# Side-chain swaps in a minibinder against a Sulfurimonas porin family protein

The target was a porin family protein from Sulfurimonas.

Target sequence: MKKIALAVLLASGLMAADSGVYIGADIGNTAFDMKASALGVSAEEKDDGGSQTLKVGYYLDKNSRACISYQNINVDGGDAYHFGIGYDYLIGDNDIKPFVGGYVGYGSAEVDVYSELDISGVVFGAQAGVNYAINDNFSVEAGYRYIKSNMEDTINIIGVDVKLEVDPIKNWFVGVNYKF

Starting binder sequence: MEIYFEGDKIVVFYDGKVYVFNLDDLDATIDFFEKIIRESDDDDAKTKAQGAVAITILLFRFLWKKKHN

Folding the sequences together gives this model.
Amino acid sequence: MKKIALAVLLASGLMAADSGVYIGADIGNTAFDMKASALGVSAEEKDDGGSQTLKVGYYLDKNSRACISYQNINVDGGDAYHFGIGYDYLIGDNDIKPFVGGYVGYGSAEVDVYSELDISGVVFGAQAGVNYAINDNFSVEAGYRYIKSNMEDTINIIGVDVKLEVDPIKNWFVGVNYKF
Amino acid sequence: MEIYFEGDKIVVFYDGKVYVFNLDDLDATIDFFEKIIRESDDDDAKTKAQGAVAITILLFRFLWKKKHN
Repeated sequence: MKKIALAVLLASGLMAADSGVYIGADIGNTAFDMKASALGVSAEEKDDGGSQTLKVGYYLDKNSRACISYQNINVDGGDAYHFGIGYDYLIGDNDIKPFVGGYVGYGSAEVDVYSELDISGVVFGAQAGVNYAINDNFSVEAGYRYIKSNMEDTINIIGVDVKLEVDPIKNWFVGVNYKF
Repeated sequence: MEIYFEGDKIVVFYDGKVYVFNLDDLDATIDFFEKIIRESDDDDAKTKAQGAVAITILLFRFLWKKKHN
């Protein structure tokens, strides 16, 4: 009976420490390139804005996690966001773990002065950073996301169709995760 | 004809000459391209000038708002 009770306690402790649902939030800055093109002429602009990301996910074990996420991007003269699914591999056995991961989602950007625009499409990319486990439930992290984008739309200006594209999307962030 | 948008400037290589316009001076920029649309015998230049006018109008509203916001 002692050996069975000890095995149950050890298994319960290992399962609680390794896996579980988590919520996360991060803030940072998202930079992106915008391109306008028409009739063999193009222009490129760079812009950026503050970002806020909410995440709900699951640690499969101490080295693997998946989540769904929503990132809001504050831009002057518009609104932008993207949402999707990510997976991260956390490297090592220490409380400080580098991580790398992938992301696929859908993004949308609007410009106030051209309210008919919805520059939207599939996005996909990668992230890397460092996670620090303060305790079994709470961690802090900082990282970087590089996201390729198929976000596009077309607007007619004085009889000419102008194509707008957003690509790439680059984000640095700091955030927290809470594992239940 | 080659047209480059660089920040708030437009650089145009046309007919062996270089022209530089500021996006803040929309009238001068539009007048230049509209003259090419009306008068050039180069169909490629006329097409590109039409594209350049549309992009200039789009960028003027966008960049002006950012500058003065």

All structures and binding effects here were computed rather than measured, so experiments might show something different.

## F5D/A52Y

Binder F5, on the first strand, rested against target V41 and A43, while A52, on the second helix, only grazed V41. The double swap was predicted to destabilize the complex greatly. D5 hydrogen-bonded to the backbone of target E44 and Y52 reached V41 and A43, but binder V53 lost target I158 and R61 lost its bond to the V113 backbone. Burying a charge or adding bulk may have shifted the helix.

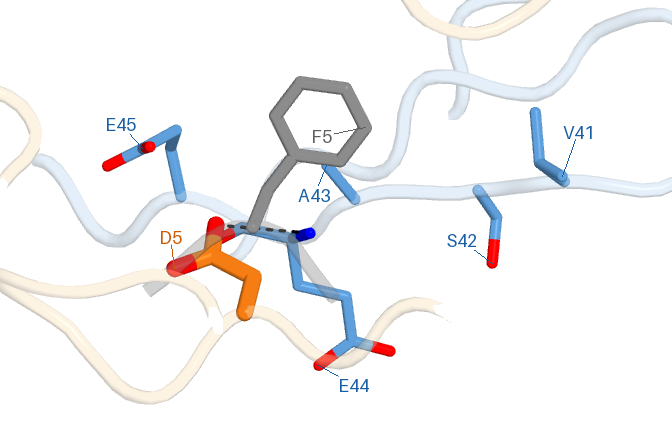
F5D near target V41, A43 and E44, with the old side chain gray, the new one orange and target residues blue. The close-ups each come from a single predicted structure, whose polar contacts are dashed; some don't hold up in repeat predictions, and the text doesn't count them.

## I3Q/L63V

On the binder's first strand, I3 touched target V41; helix residue L63 had no lasting partner. Predicted binding was reduced. Q3 still met V41 and V63 remained unengaged, so the contacts offered little explanation, although a polar amide may suit valine less well than isoleucine does.

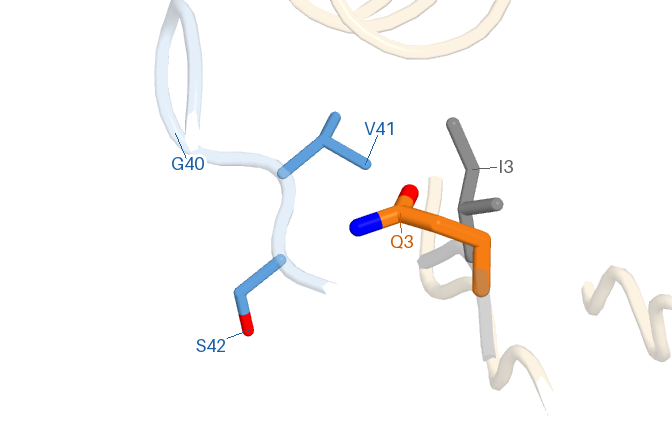
I3Q beside target G40, V41 and S42.

## F5Y/L58V

Binder F5 lay on target V41 and A43, and L58, midway along the helix, on Y114, I157 and L164. The mutant came out about level in the prediction and was not kept. Y5 retained only A43, while V58 exchanged L164 for V162, suggesting that this greasy patch could accept a smaller hydrophobic residue.

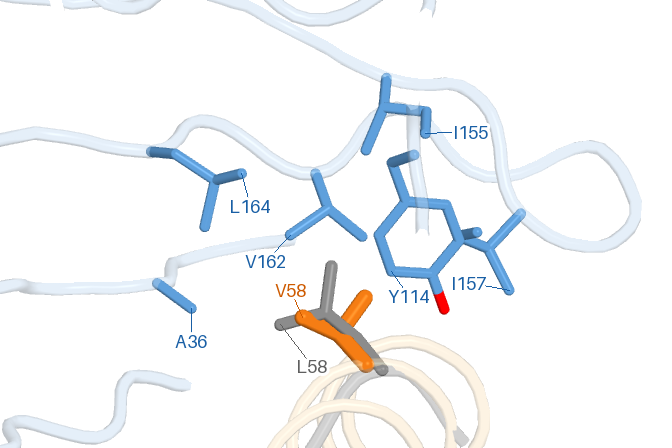
L58V among target Y114, I157, V162 and L164.

## F5Y/K65H

The same swap at binder F5 was paired with one at K65, which leaned on target V113 near the helix's end. This mutant was computed to be favorable and became the parent sequence. Y5 touched A43, and H65 stayed on V113. A ring might cover valine better than a flexible lysine, but no new contact explained the gain, and neither swap was tested alone.

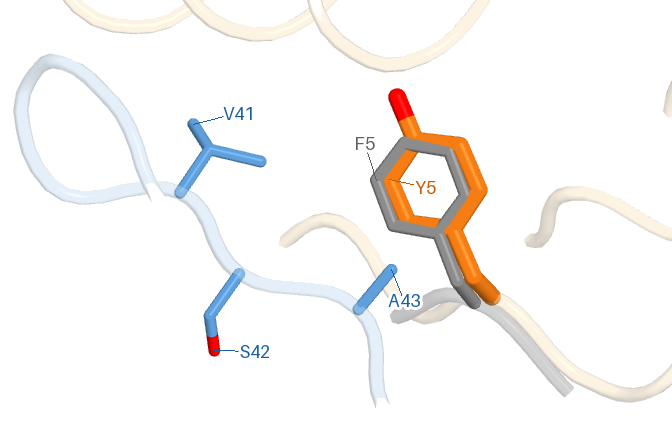
F5Y next to target V41, S42 and A43.

## I55M/F62Y

Binder helix residue I55 sat against target S37, A38 and V41, and F62 against V111 and Y114. Predicted binding was essentially unchanged, so the parent sequence stayed. M55 spread over A36, S37, S42 and A43, while Y62 kept only V111. Both swaps preserved largely nonpolar surfaces, which probably let one set of contacts substitute for another.

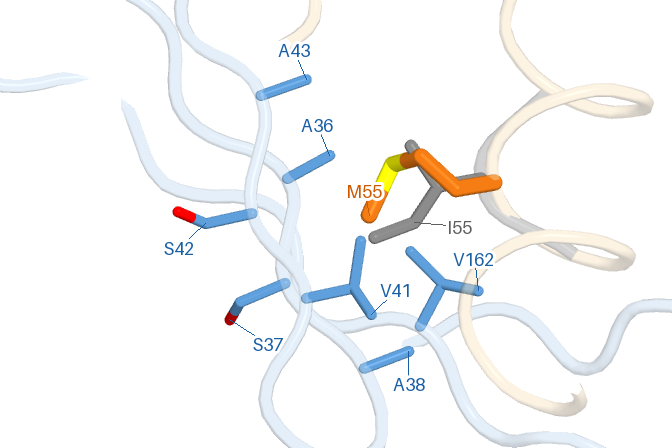
I55M with target A36, S37, A38, V41, S42 and A43.

## A52Y/K66A

Binder A52 skimmed target V41, and K66 formed a salt bridge with target D47. The mutant fell far behind in the prediction. Y52 pressed on V41, but A66 held nothing, and binder I3 and T47 lost target V41 and L39, respectively. The missing charge pair, crowding at position 52, or both could have been responsible.

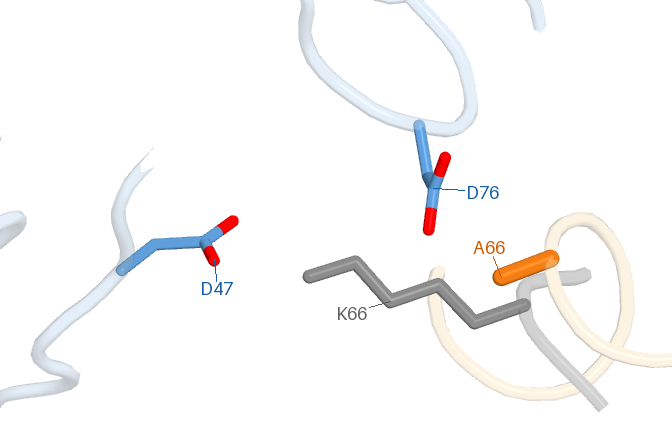
K66A opposite target D47 and D76.

## Q50S/G51F

In the binder helix, Q50 and G51 both lay lightly against target L39 and V160, with G51 also near A38. The pair was computed to be highly unfavorable. The mutant could not be placed reliably on the target, leaving no contacts to interpret. Glycine allows a helix to approach closely, and a phenyl ring plausibly obstructed that approach.

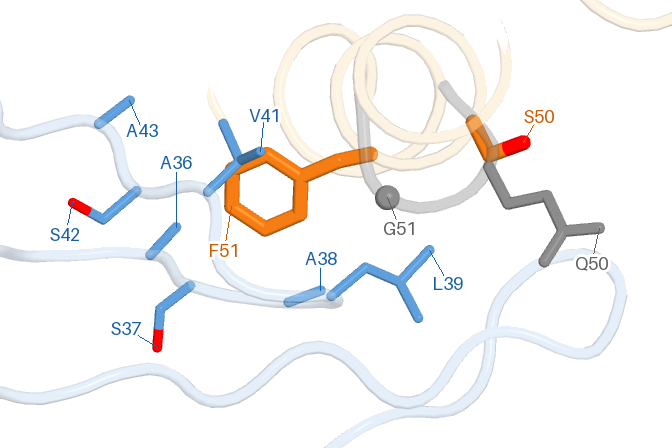
G51F and Q50S near target A38, L39 and V41.

## I57R/R61Y

Binder I57 covered target I157 and I158, and R61, a helical turn later, lay along Y114. This mutant was inferior by the score. R57 kept only I158, and Y61 hardly reached V113 or Y114. A charged group was probably a poor match for the isoleucines, and the rigid ring may have fitted less well than arginine's flexible chain.

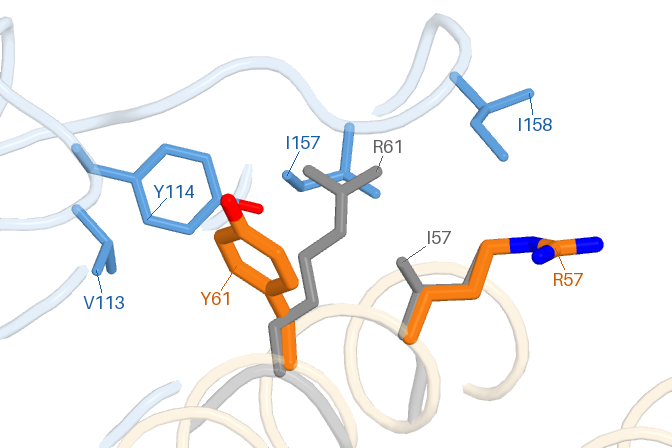
I57R and R61Y with target V113, Y114, I157 and I158.

## L58S/F62M

In the parent sequence, L58 contacted target Y114 and L164, and F62 contacted V111 and Y114. Swapping both was predicted to destabilize the complex. S58 stayed on Y114, adding a hydrogen bond through its own backbone, but gave up L164, which M62 picked up. Unlike the earlier valine, serine probably offered too little nonpolar surface, though F62M may also have contributed.

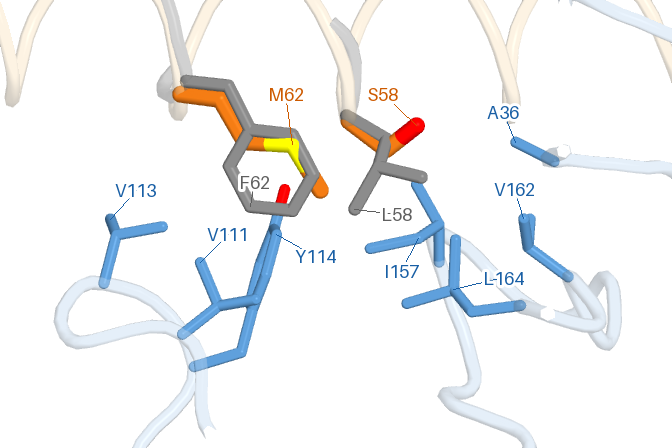
L58S and F62M facing target V111, Y114 and L164.

## V53I/A54E

Binder V53 had no consistent contact in the parent sequence, while its helix neighbor A54 nestled against target I157 and V160. Predicted binding was sharply reduced. I53 found no partner, and E54 remained against both residues, but binder I55 lost V41 and I57 lost I157 and I158. A carboxylate wedged among hydrophobic side chains likely pushed the helix out of place.

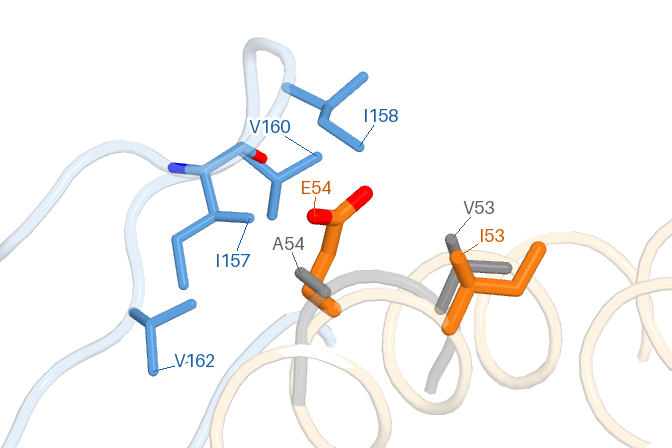
A54E and V53I beside target I157, I158 and V160.

## I55Y/L59I

Binder I55 rested on target S37, A38 and V41, while L59, one turn along, just brushed A43. The mutant was far inferior by the score, and its position on the target was too uncertain to assign contacts. Since flexible methionine had been tolerated at 55, tyrosine's rigid bulk was a likely obstacle, although L59I could not be excluded.

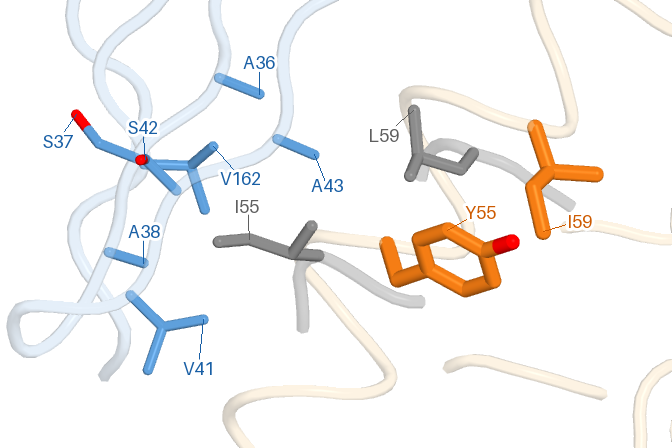
I55Y and L59I near target S37, A38, V41 and A43.

## K48V/R61I

Along the binder helix, K48 touched target V41 and R61 touched Y114. The mutant came out behind in the prediction. V48 kept V41 and I61 met both V113 and Y114, but binder K66 lost its salt bridge to D47. That loss may have mattered, as may placing two residues that prefer strands in a helix.

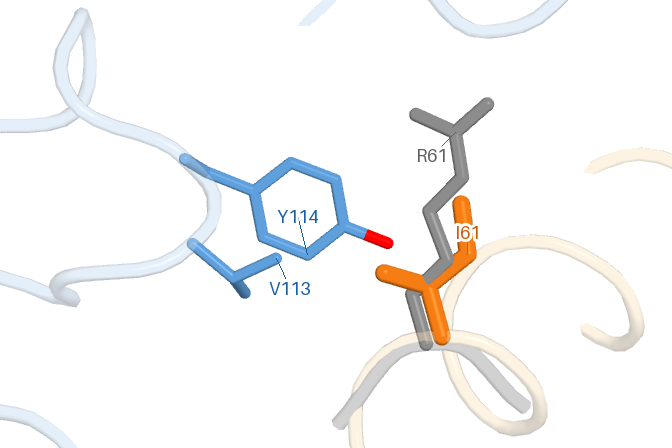
R61I alongside target V113 and Y114.

## G51A/L59Q

Binder G51 made only faint contact with target A38, L39 and V160, as did L59 with A43. These swaps were computed to be unfavorable. A51 now pressed against A38, L39 and V41, and Q59 against A43, while binder I55 lost A38 and gained V162. Even a methyl group at 51 may have displaced the helix, or the polar glutamine may have suited alanine poorly.

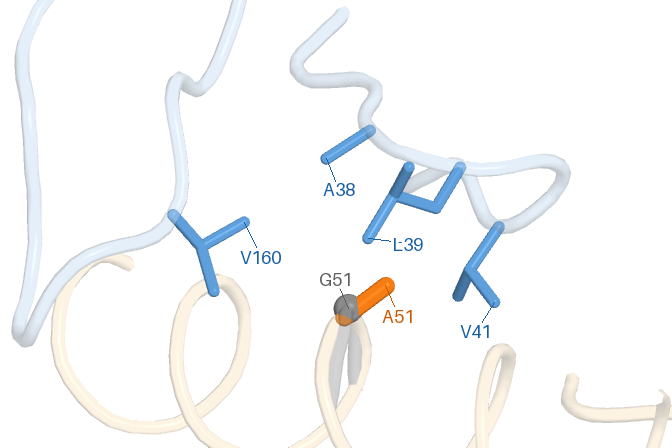
G51A amid target A38, L39, V41 and V160.

## L63H/K66R

Near the helix's end, binder L63 lacked a regular partner, and K66 paired with target D47. The mutant was predicted to stabilize the complex and became the parent sequence, retaining Y5 and H65. H63 hydrogen-bonded to target E45, while R66 formed salt bridges with D47 and D76 and bonded to the D76 backbone. Binder H65 also reached D112, and the L58 backbone bonded to Y114. Histidine and arginine's broad guanidinium probably complemented this acidic patch, though their separate shares were unknown.

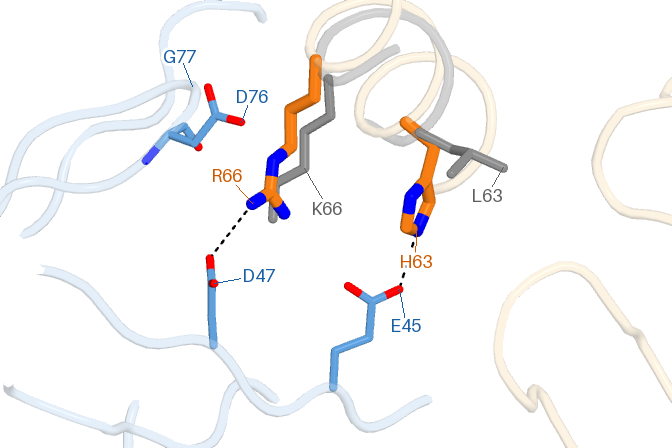
K66R and L63H with target E45, D47 and D76.

## A52M/R66H

Binder A52 lay just within reach of target V41, and R66 bridged D47 and D76. The mutant was predicted to destabilize the complex severely. M52 leaned on V41, while H66 merely touched D76, without the salt bridges or backbone bond. Shorter and mostly neutral, histidine was probably a poor substitute for arginine. Yet every mutant enlarging A52 had fared very poorly, so either swap could have dominated.

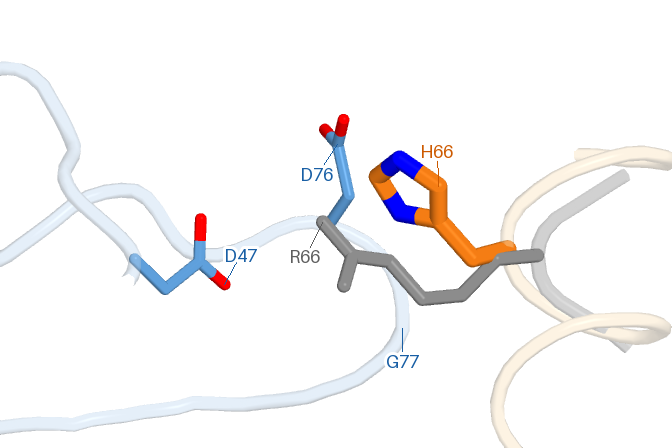
R66H near target D47, D76 and G77.

## The resulting binder

The best design carried F5Y/L63H/K65H/K66R. It came out far ahead of the starting binder in the prediction, with a confidently modelled interface.

Final binder sequence: MEIYYEGDKIVVFYDGKVYVFNLDDLDATIDFFEKIIRESDDDDAKTKAQGAVAITILLFRFHWHRKHN

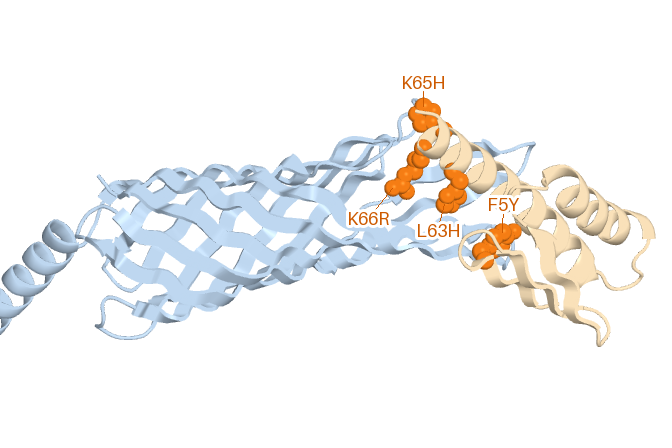
The final complex, with the target pale blue, the binder pale orange and side chains that differ from the start as orange spheres.

## What this target wants from a binder

The predictions favored a hydrophobic helix face: binder A54 and I57 on the target's I157, I158 and V160 patch, I55 on S37, A38 and V41, L58 on Y114 and L164, and an aromatic residue at 62 on V111. Methionine at 55 and valine at 58 appeared tolerable. Binder I3 and Y5 covered target V41 and A43, and R61 lay along V113 and Y114.

At the helix's end, the predictions favored polar partners for the target's acids: a hydrogen-bonding histidine at 63 for E45, histidine at 65 beside D112 and V113, and a long, positive arginine at 66 for D47 and D76.

They disfavored mutants that enlarged G51 or A52, put a rigid ring at 55, placed charged or polar groups at 3, 54, 57 or 58, introduced aspartate at 5, replaced R61, or removed the charge at 66. Because swaps always came in pairs, each of these preferences remains an inference.